Student: The target is ribosome-binding factor A, a bacterial ribosome assembly protein, here from the PVC group.

Target sequence: MSVDRLVRVNELLKREIGLSLYRVITEGDFDLSAVTITKVTVSKDLAAARVLVSIRDHEEERGQMLESLMAHRGAIQKLVSSVVVLKRTPRLHFELDTSIEEGDRVLRLLTDLDPADGGAAPADSGPGAAERPAREGG

Starting binder, 77 residues: PPPYYAGMSREELEDLMEGFQRKMPGYAREIRRLFRSGERERAREVFYGEPARRLSAFLSEEELEAFFAFLAEEFAQ

Structure prediction before any mutation:
Amino acid sequence: MSVDRLVRVNELLKREIGLSLYRVITEGDFDLSAVTITKVTVSKDLAAARVLVSIRDHEEERGQMLESLMAHRGAIQKLVSSVVVLKRTPRLHFELDTSIEEGDRVLRLLTDLDPADGGAAPADSGPGAAERPAREGG
Amino acid sequence: PPPYYAGMSREELEDLMEGFQRKMPGYAREIRRLFRSGERERAREVFYGEPARRLSAFLSEEELEAFFAFLAEEFAQ
């Protein structure tokens, strides 16, 4: 399969897997709003796909939440298979994507070092954002 | 010129055809019937409706046309 077509399959799977979560995960105690499918990479032979999942805010529970997602793999694959016009649906392998979490951790560290009300400049208390103009006149 | 359009091998086109027949069997049967009766333009109209809409999620326009041409060969047999 061509590289360009593989990229389009990756994006199709990413979208359809994400949509399927809302239909498959109906438990009220699972915080689906914290879950994002960040990347899907399908093998050239379409046999397998890596699914990177970001889970925001649930640091102690992320492993458990990932295991819960993996427990729904069969149902997710069935829904994706029903809408993707391919001979076979790749077997999904879910992995945590920690890149967003790492960025958030860095931002929290910077906020702690510079606690100016969430804006390091209490810009918003003052319009110091006027590096883009304006407010210094004021 | 390559043996197949849009960089798709015969094996890839056969896999697409199997997927199309499995996932959209009513459309596949209608398009086959139309090709066998010589109604290529009607087959094109049917193909470029819902089938093409779903396939365009991962096939380019050029690849869609190549797949249609492949179906014309295979379904007329």

What is the site like?

Tutor: The target offers a hydrophobic patch of Val9, Leu12, Val85 and Leu86, bordered by positively charged Arg5, Arg8 and Lys87. The structures and binding effects we discuss are computed, so however plausible, they remain unmeasured.

Student: Should changing binder alanine 6 to threonine, phenylalanine 58 to tyrosine and glutamate 63 to aspartate enhance or reduce affinity?

Tutor: It is expected to reduce it. Tyr58 adds a hydrogen bond to target Val85's backbone, and Thr6 grazes target Arg5. The shorter Asp63 keeps the salt bridge to target Arg5 but loses that to Arg8. This may be the cost, though the replacements aren't separated.

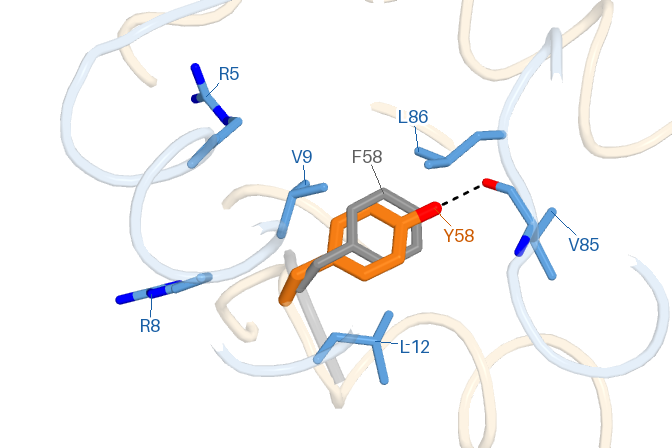
Phenylalanine 58 to tyrosine near target Val9, Leu12 and Val85, with the old side chain gray, the new orange and the target blue. Each close-up shows one of several predicted models, with close polar atoms joined by dashes; the text goes by what most predictions agree on, which may be fewer bonds.

Student: Characterise the outcome of glycine 19 to alanine.

Tutor: Improved predicted binding, making this the current lead. Gly19, in the second helix, hardly reaches the target, whereas alanine rests against target Val85 and Leu86. Its methyl probably fills a gap and steadies the helix, outweighing some contacts lost elsewhere.

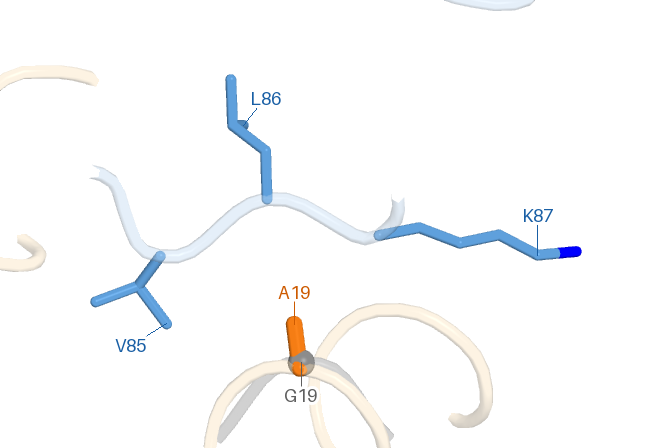
Glycine 19 to alanine beside target Val85, Leu86 and Lys87.

Student: Does alanine 6 to leucine, alanine 19 to arginine and serine 60 to arginine match, exceed or fall short of the current lead?

Tutor: It is predicted to fall far short, with no reliable bound arrangement. Arginines might crowd the snug space at binder position 19 or repel target Arg8 near position 60.

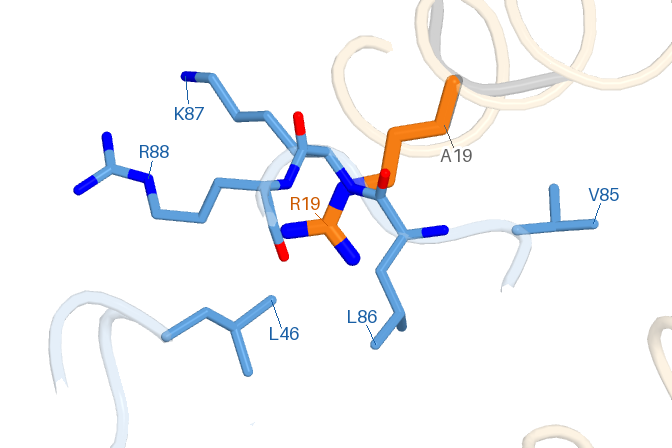
Alanine 19 to arginine, overlaid on the earlier pose, near target Val85, Leu86 and Lys87.

Student: How do methionine 8 to phenylalanine, valine 46 to isoleucine and alanine 57 to glycine change binding?

Tutor: They leave predicted binding about as is, so the lead stays. Phe8 lies against target Arg5 as methionine did, position 46 makes no lasting contact, and Gly57 loosens the packing on target Leu12.

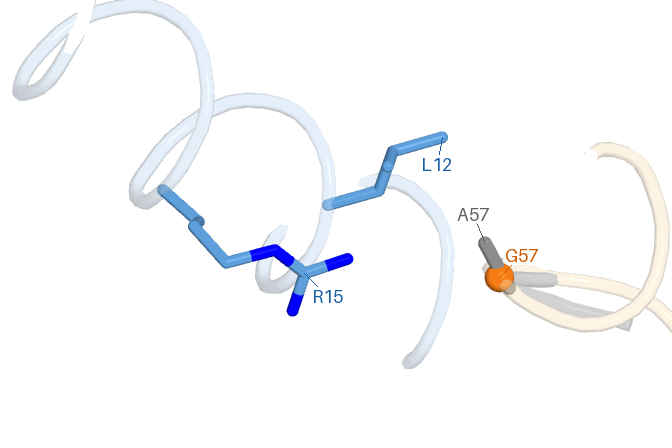
Alanine 57 to glycine near target Leu12 and Arg15.

Student: Does the binder do better with proline 3 to glutamate?

Tutor: No, the prediction is about the same. Neither residue engages the target from this spot in the first helix.

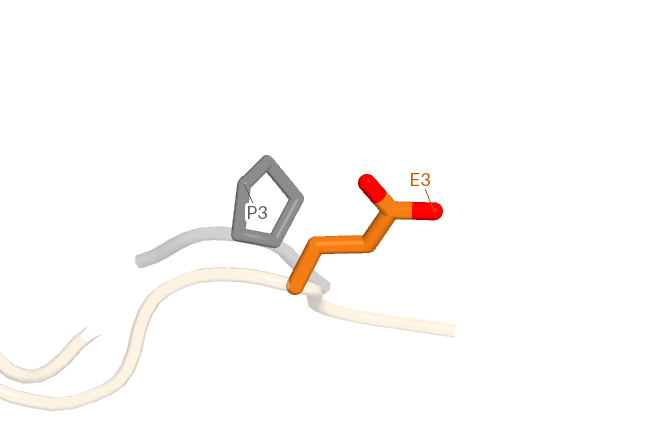
Proline 3 to glutamate, with no target residue close enough to draw.

Student: Do methionine 8 to lysine, glutamate 18 to serine and glutamate 63 to serine tend to improve or spoil binding?

Tutor: They are predicted to spoil it badly, leaving no dependable pose. Binder Glu63 had paired with target Arg5 and Arg8, Met8 lay against Arg5, and Glu18 brushed Lys87. Removing two acids and adding a base plausibly suits this positive surface poorly.

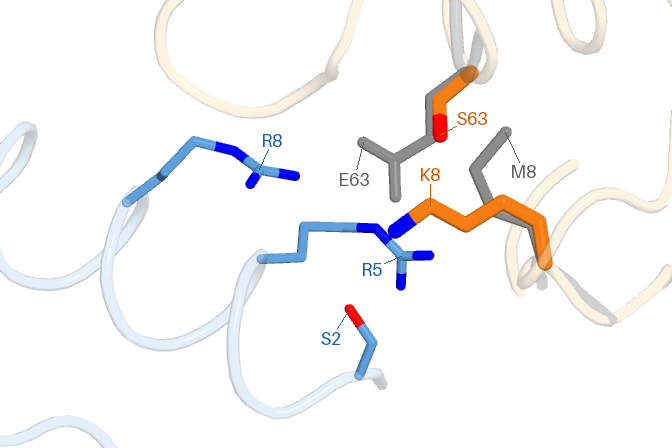
Glutamate 63 to serine and methionine 8 to lysine, overlaid on the earlier pose, near target Arg5 and Arg8.

Student: Are phenylalanine 20 to valine, phenylalanine 35 to leucine and serine 60 to threonine enhancing or reducing?

Tutor: Expected to be enhancing, and all three enter the current lead. Their own contacts don't explain it: position 20 still skims target Val85, position 60 skims Arg8, and position 35 makes no steady contact. Elsewhere, binder Gly7 and Leu59 now engage target Arg5, and binder Arg54 meets target Val85, suggesting the binder settles differently.

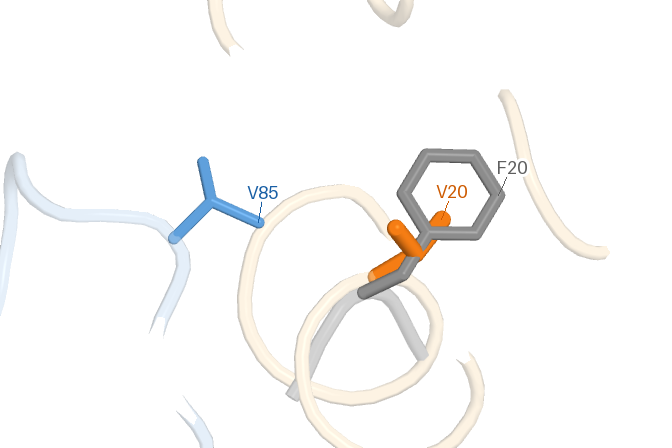
Phenylalanine 20 to valine near target Val85.

Student: What is the outcome of alanine 57 to leucine?

Tutor: Essentially unchanged predicted binding, so alanine stays. Both touch target Leu12 from the fourth helix, and the extra bulk apparently adds little.

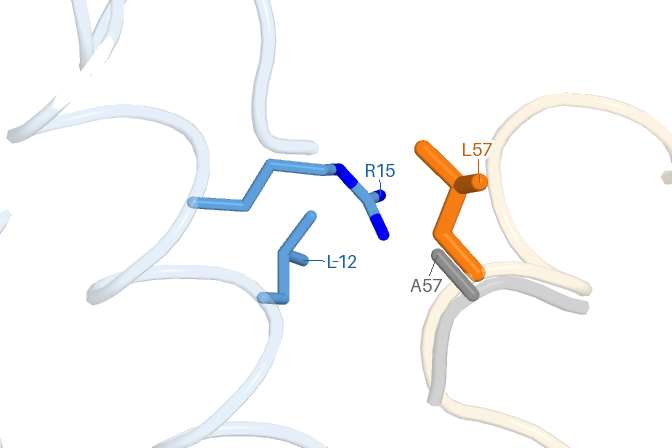
Alanine 57 to leucine near target Leu12 and Arg15.

Student: How does leucine 16 to tyrosine, lysine 23 to arginine and phenylalanine 58 to isoleucine compare with the current lead?

Tutor: It falls far short in the predictions. Ile58 loses the ring's contacts with target Val85 and Leu86. Arg23 bonds to target Ser81 but gives up lysine's backbone hydrogen bonds to Ser81 and Val84, while Tyr16 makes only glancing contacts. Any of these could contribute.

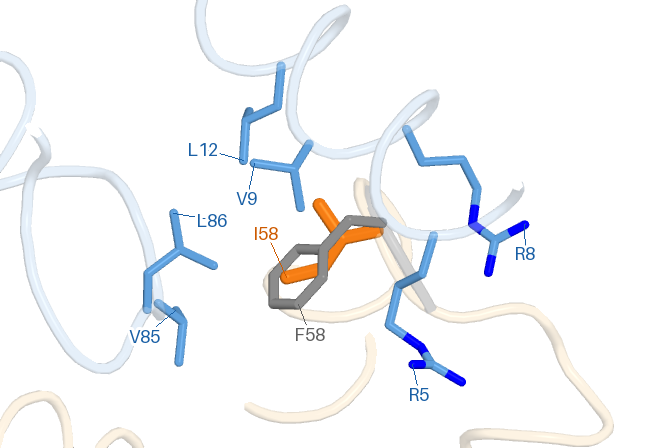
Phenylalanine 58 to isoleucine among target Val9, Leu12, Val85 and Leu86.

Student: What do glycine 7 to histidine, lysine 23 to asparagine and leucine 55 to alanine do?

Tutor: They severely erode predicted binding, and no convincing complex emerges. Asn23 may be too short to reach the target backbone, and Ala55 too small to cover target Val85 as leucine did. His7 alters a residue whose backbone bonded to target Arg5. The blame can't be divided.

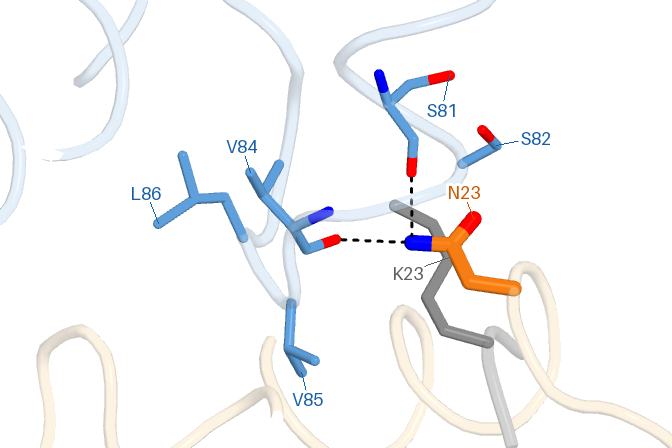
Lysine 23 to asparagine, overlaid on the earlier pose, near target Ser81, Val84 and Val85.

Student: Is binding better with phenylalanine 58 to leucine?

Tutor: No, it is predicted to be worse. Leucine keeps target Val9, Leu12 and Leu86, and the backbone bond to Arg8, but stops packing against Arg8 and Val85. A broad aromatic ring seems to span this patch better.

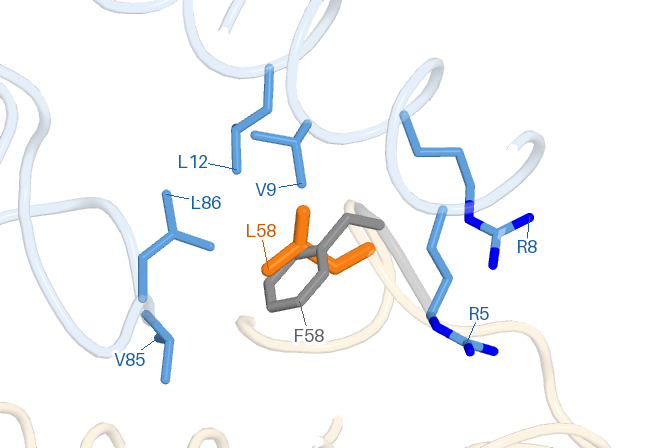
Phenylalanine 58 to leucine among target Arg8, Val9, Leu12 and Val85.

Student: Does phenylalanine 58 to tyrosine, by itself, improve or spoil it?

Tutor: It improves predicted binding and becomes the current lead. The ring keeps its packing, and the hydroxyl presumably supplies the new hydrogen bond to target Val85's backbone. The first variant may therefore have suffered from its other replacements, although its background differed too.

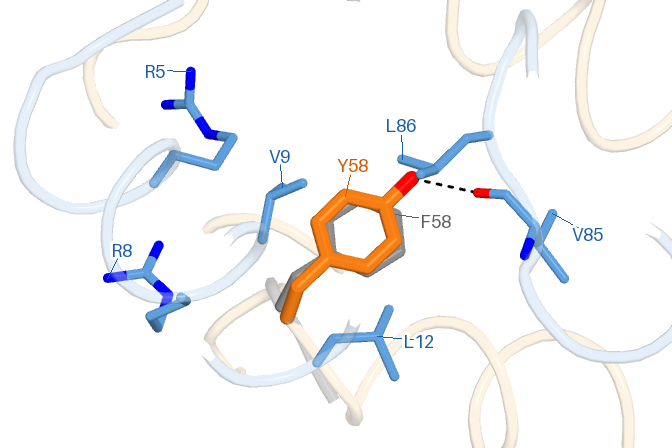
Phenylalanine 58 to tyrosine among target Arg8, Leu12, Val85 and Leu86.

Student: Should leucine 59 to glutamate raise or lower affinity?

Tutor: It is expected to lower it sharply. This loop residue trades packing against target Arg5 for a salt bridge, while binder Gly7, Glu12 and Lys23 lose contacts with target Arg5, Met1 and Val85 respectively. Leucine's hydrophobic bulk may support the surrounding interface in a way a charge cannot.

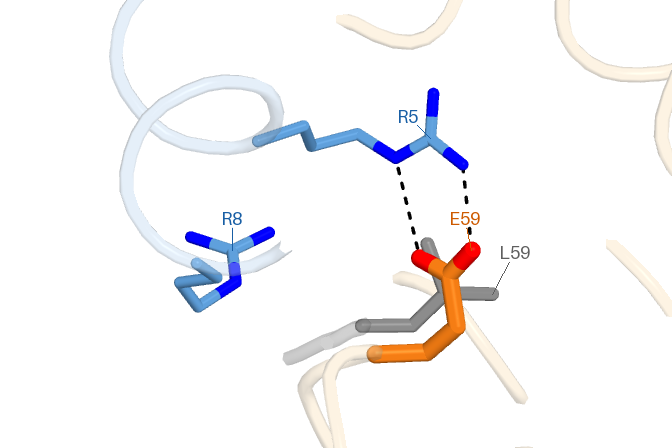
Leucine 59 to glutamate near target Arg5 and Arg8.

Student: Characterise proline 3 to glutamate, methionine 8 to phenylalanine and tyrosine 58 to phenylalanine together.

Tutor: Predicted binding is about unchanged, so the lead stays. Glu3 remains out of contact and Phe8 rests on target Arg5. Phe58 loses the bond to target Val85, while binder Lys23 regains one to target Val84. Tyrosine's advantage may depend on context or be offset here.

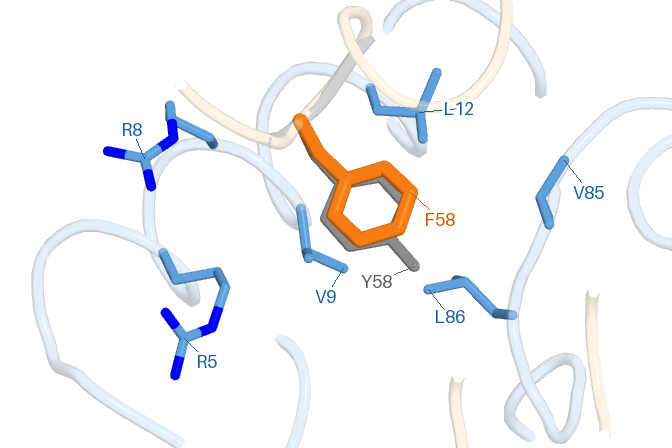
Tyrosine 58 to phenylalanine among target Arg8, Leu12, Val85 and Leu86.

Student: Does glutamate 12 to leucine match, exceed or fall short of the current lead?

Tutor: It is predicted to fall far short, without a trustworthy pose. Binder Glu12 made a salt bridge with target Arg5 and a hydrogen bond to Met1's backbone. Leucine's side chain can do neither, which suggests these polar links anchor the second helix.

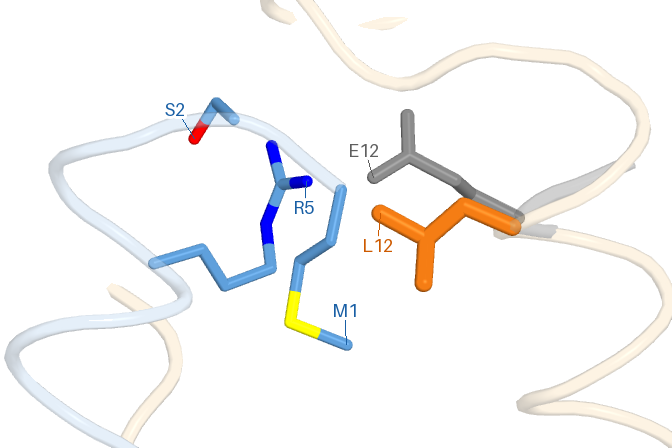
Glutamate 12 to leucine, overlaid on the earlier pose, near target Met1, Ser2 and Arg5.

Student: How does isoleucine 31 to leucine change binding?

Tutor: It leaves predicted binding much as is, and isn't kept. This third-helix position has no steady target contact with either residue.

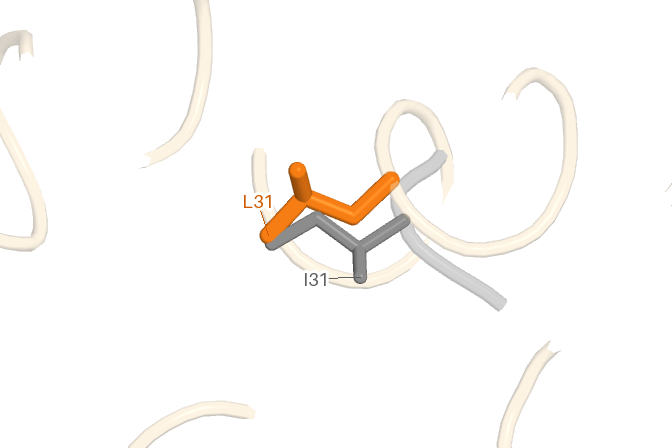
Isoleucine 31 to leucine, with no target residue close enough to draw.

Student: Does the binder do better with glycine 7 to valine, methionine 8 to phenylalanine and glutamate 39 to arginine?

Tutor: Yes, better by prediction, and all three are kept. Val7 retains the backbone bond to target Arg5, Phe8 takes over methionine's packing there, and position 39 stays out of contact. These similar contacts don't explain the gain, and no single replacement can be credited.

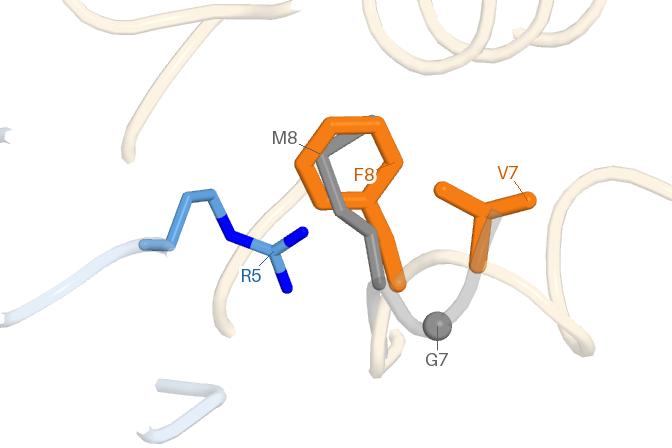
Glycine 7 to valine and methionine 8 to phenylalanine beside target Arg5.

Student: Which design is best overall?

Tutor: That last variant, predicted to bind far better than the start, with a confidently modelled interface. It carries Val7, Phe8, Ala19, Val20, Leu35, Arg39, Tyr58 and Thr60.

Final sequence: PPPYYAVFSREELEDLMEAVQRKMPGYAREIRRLLRSGRRERAREVFYGEPARRLSAYLTEEELEAFFAFLAEEFAQ

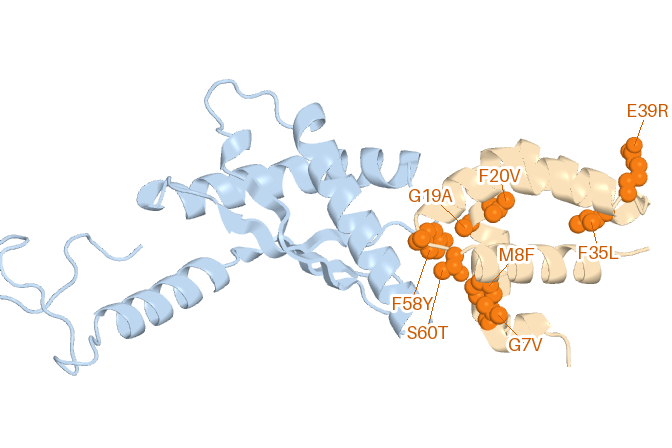
The final complex, target pale blue and binder pale orange, with side chains that differ from the start as orange spheres.

Student: So what does this target want from a binder?

Tutor: The predictions favor an aromatic residue at binder position 58, tyrosine or phenylalanine, across the hydrophobic patch, and a small alanine at 19 against target Val85 and Leu86. Around target Arg5, they favor glutamate at 12, leucine at 59, and methionine or phenylalanine at 8.

Binder Glu63, bridging target Arg5 and Arg8, also looks worth keeping, as do Lys23, bonding to the target backbone, and Leu55, covering target Val85, though these change only in combinations. Binder Asp15 pairs with target Lys87 but is untested.

The predictions discourage smaller aliphatic side chains at 58, losing the acid at 12 and, more tentatively, adding positive charge near the target's basic residues. Nor is every salt bridge welcome: at 59, hydrophobic packing fares far better.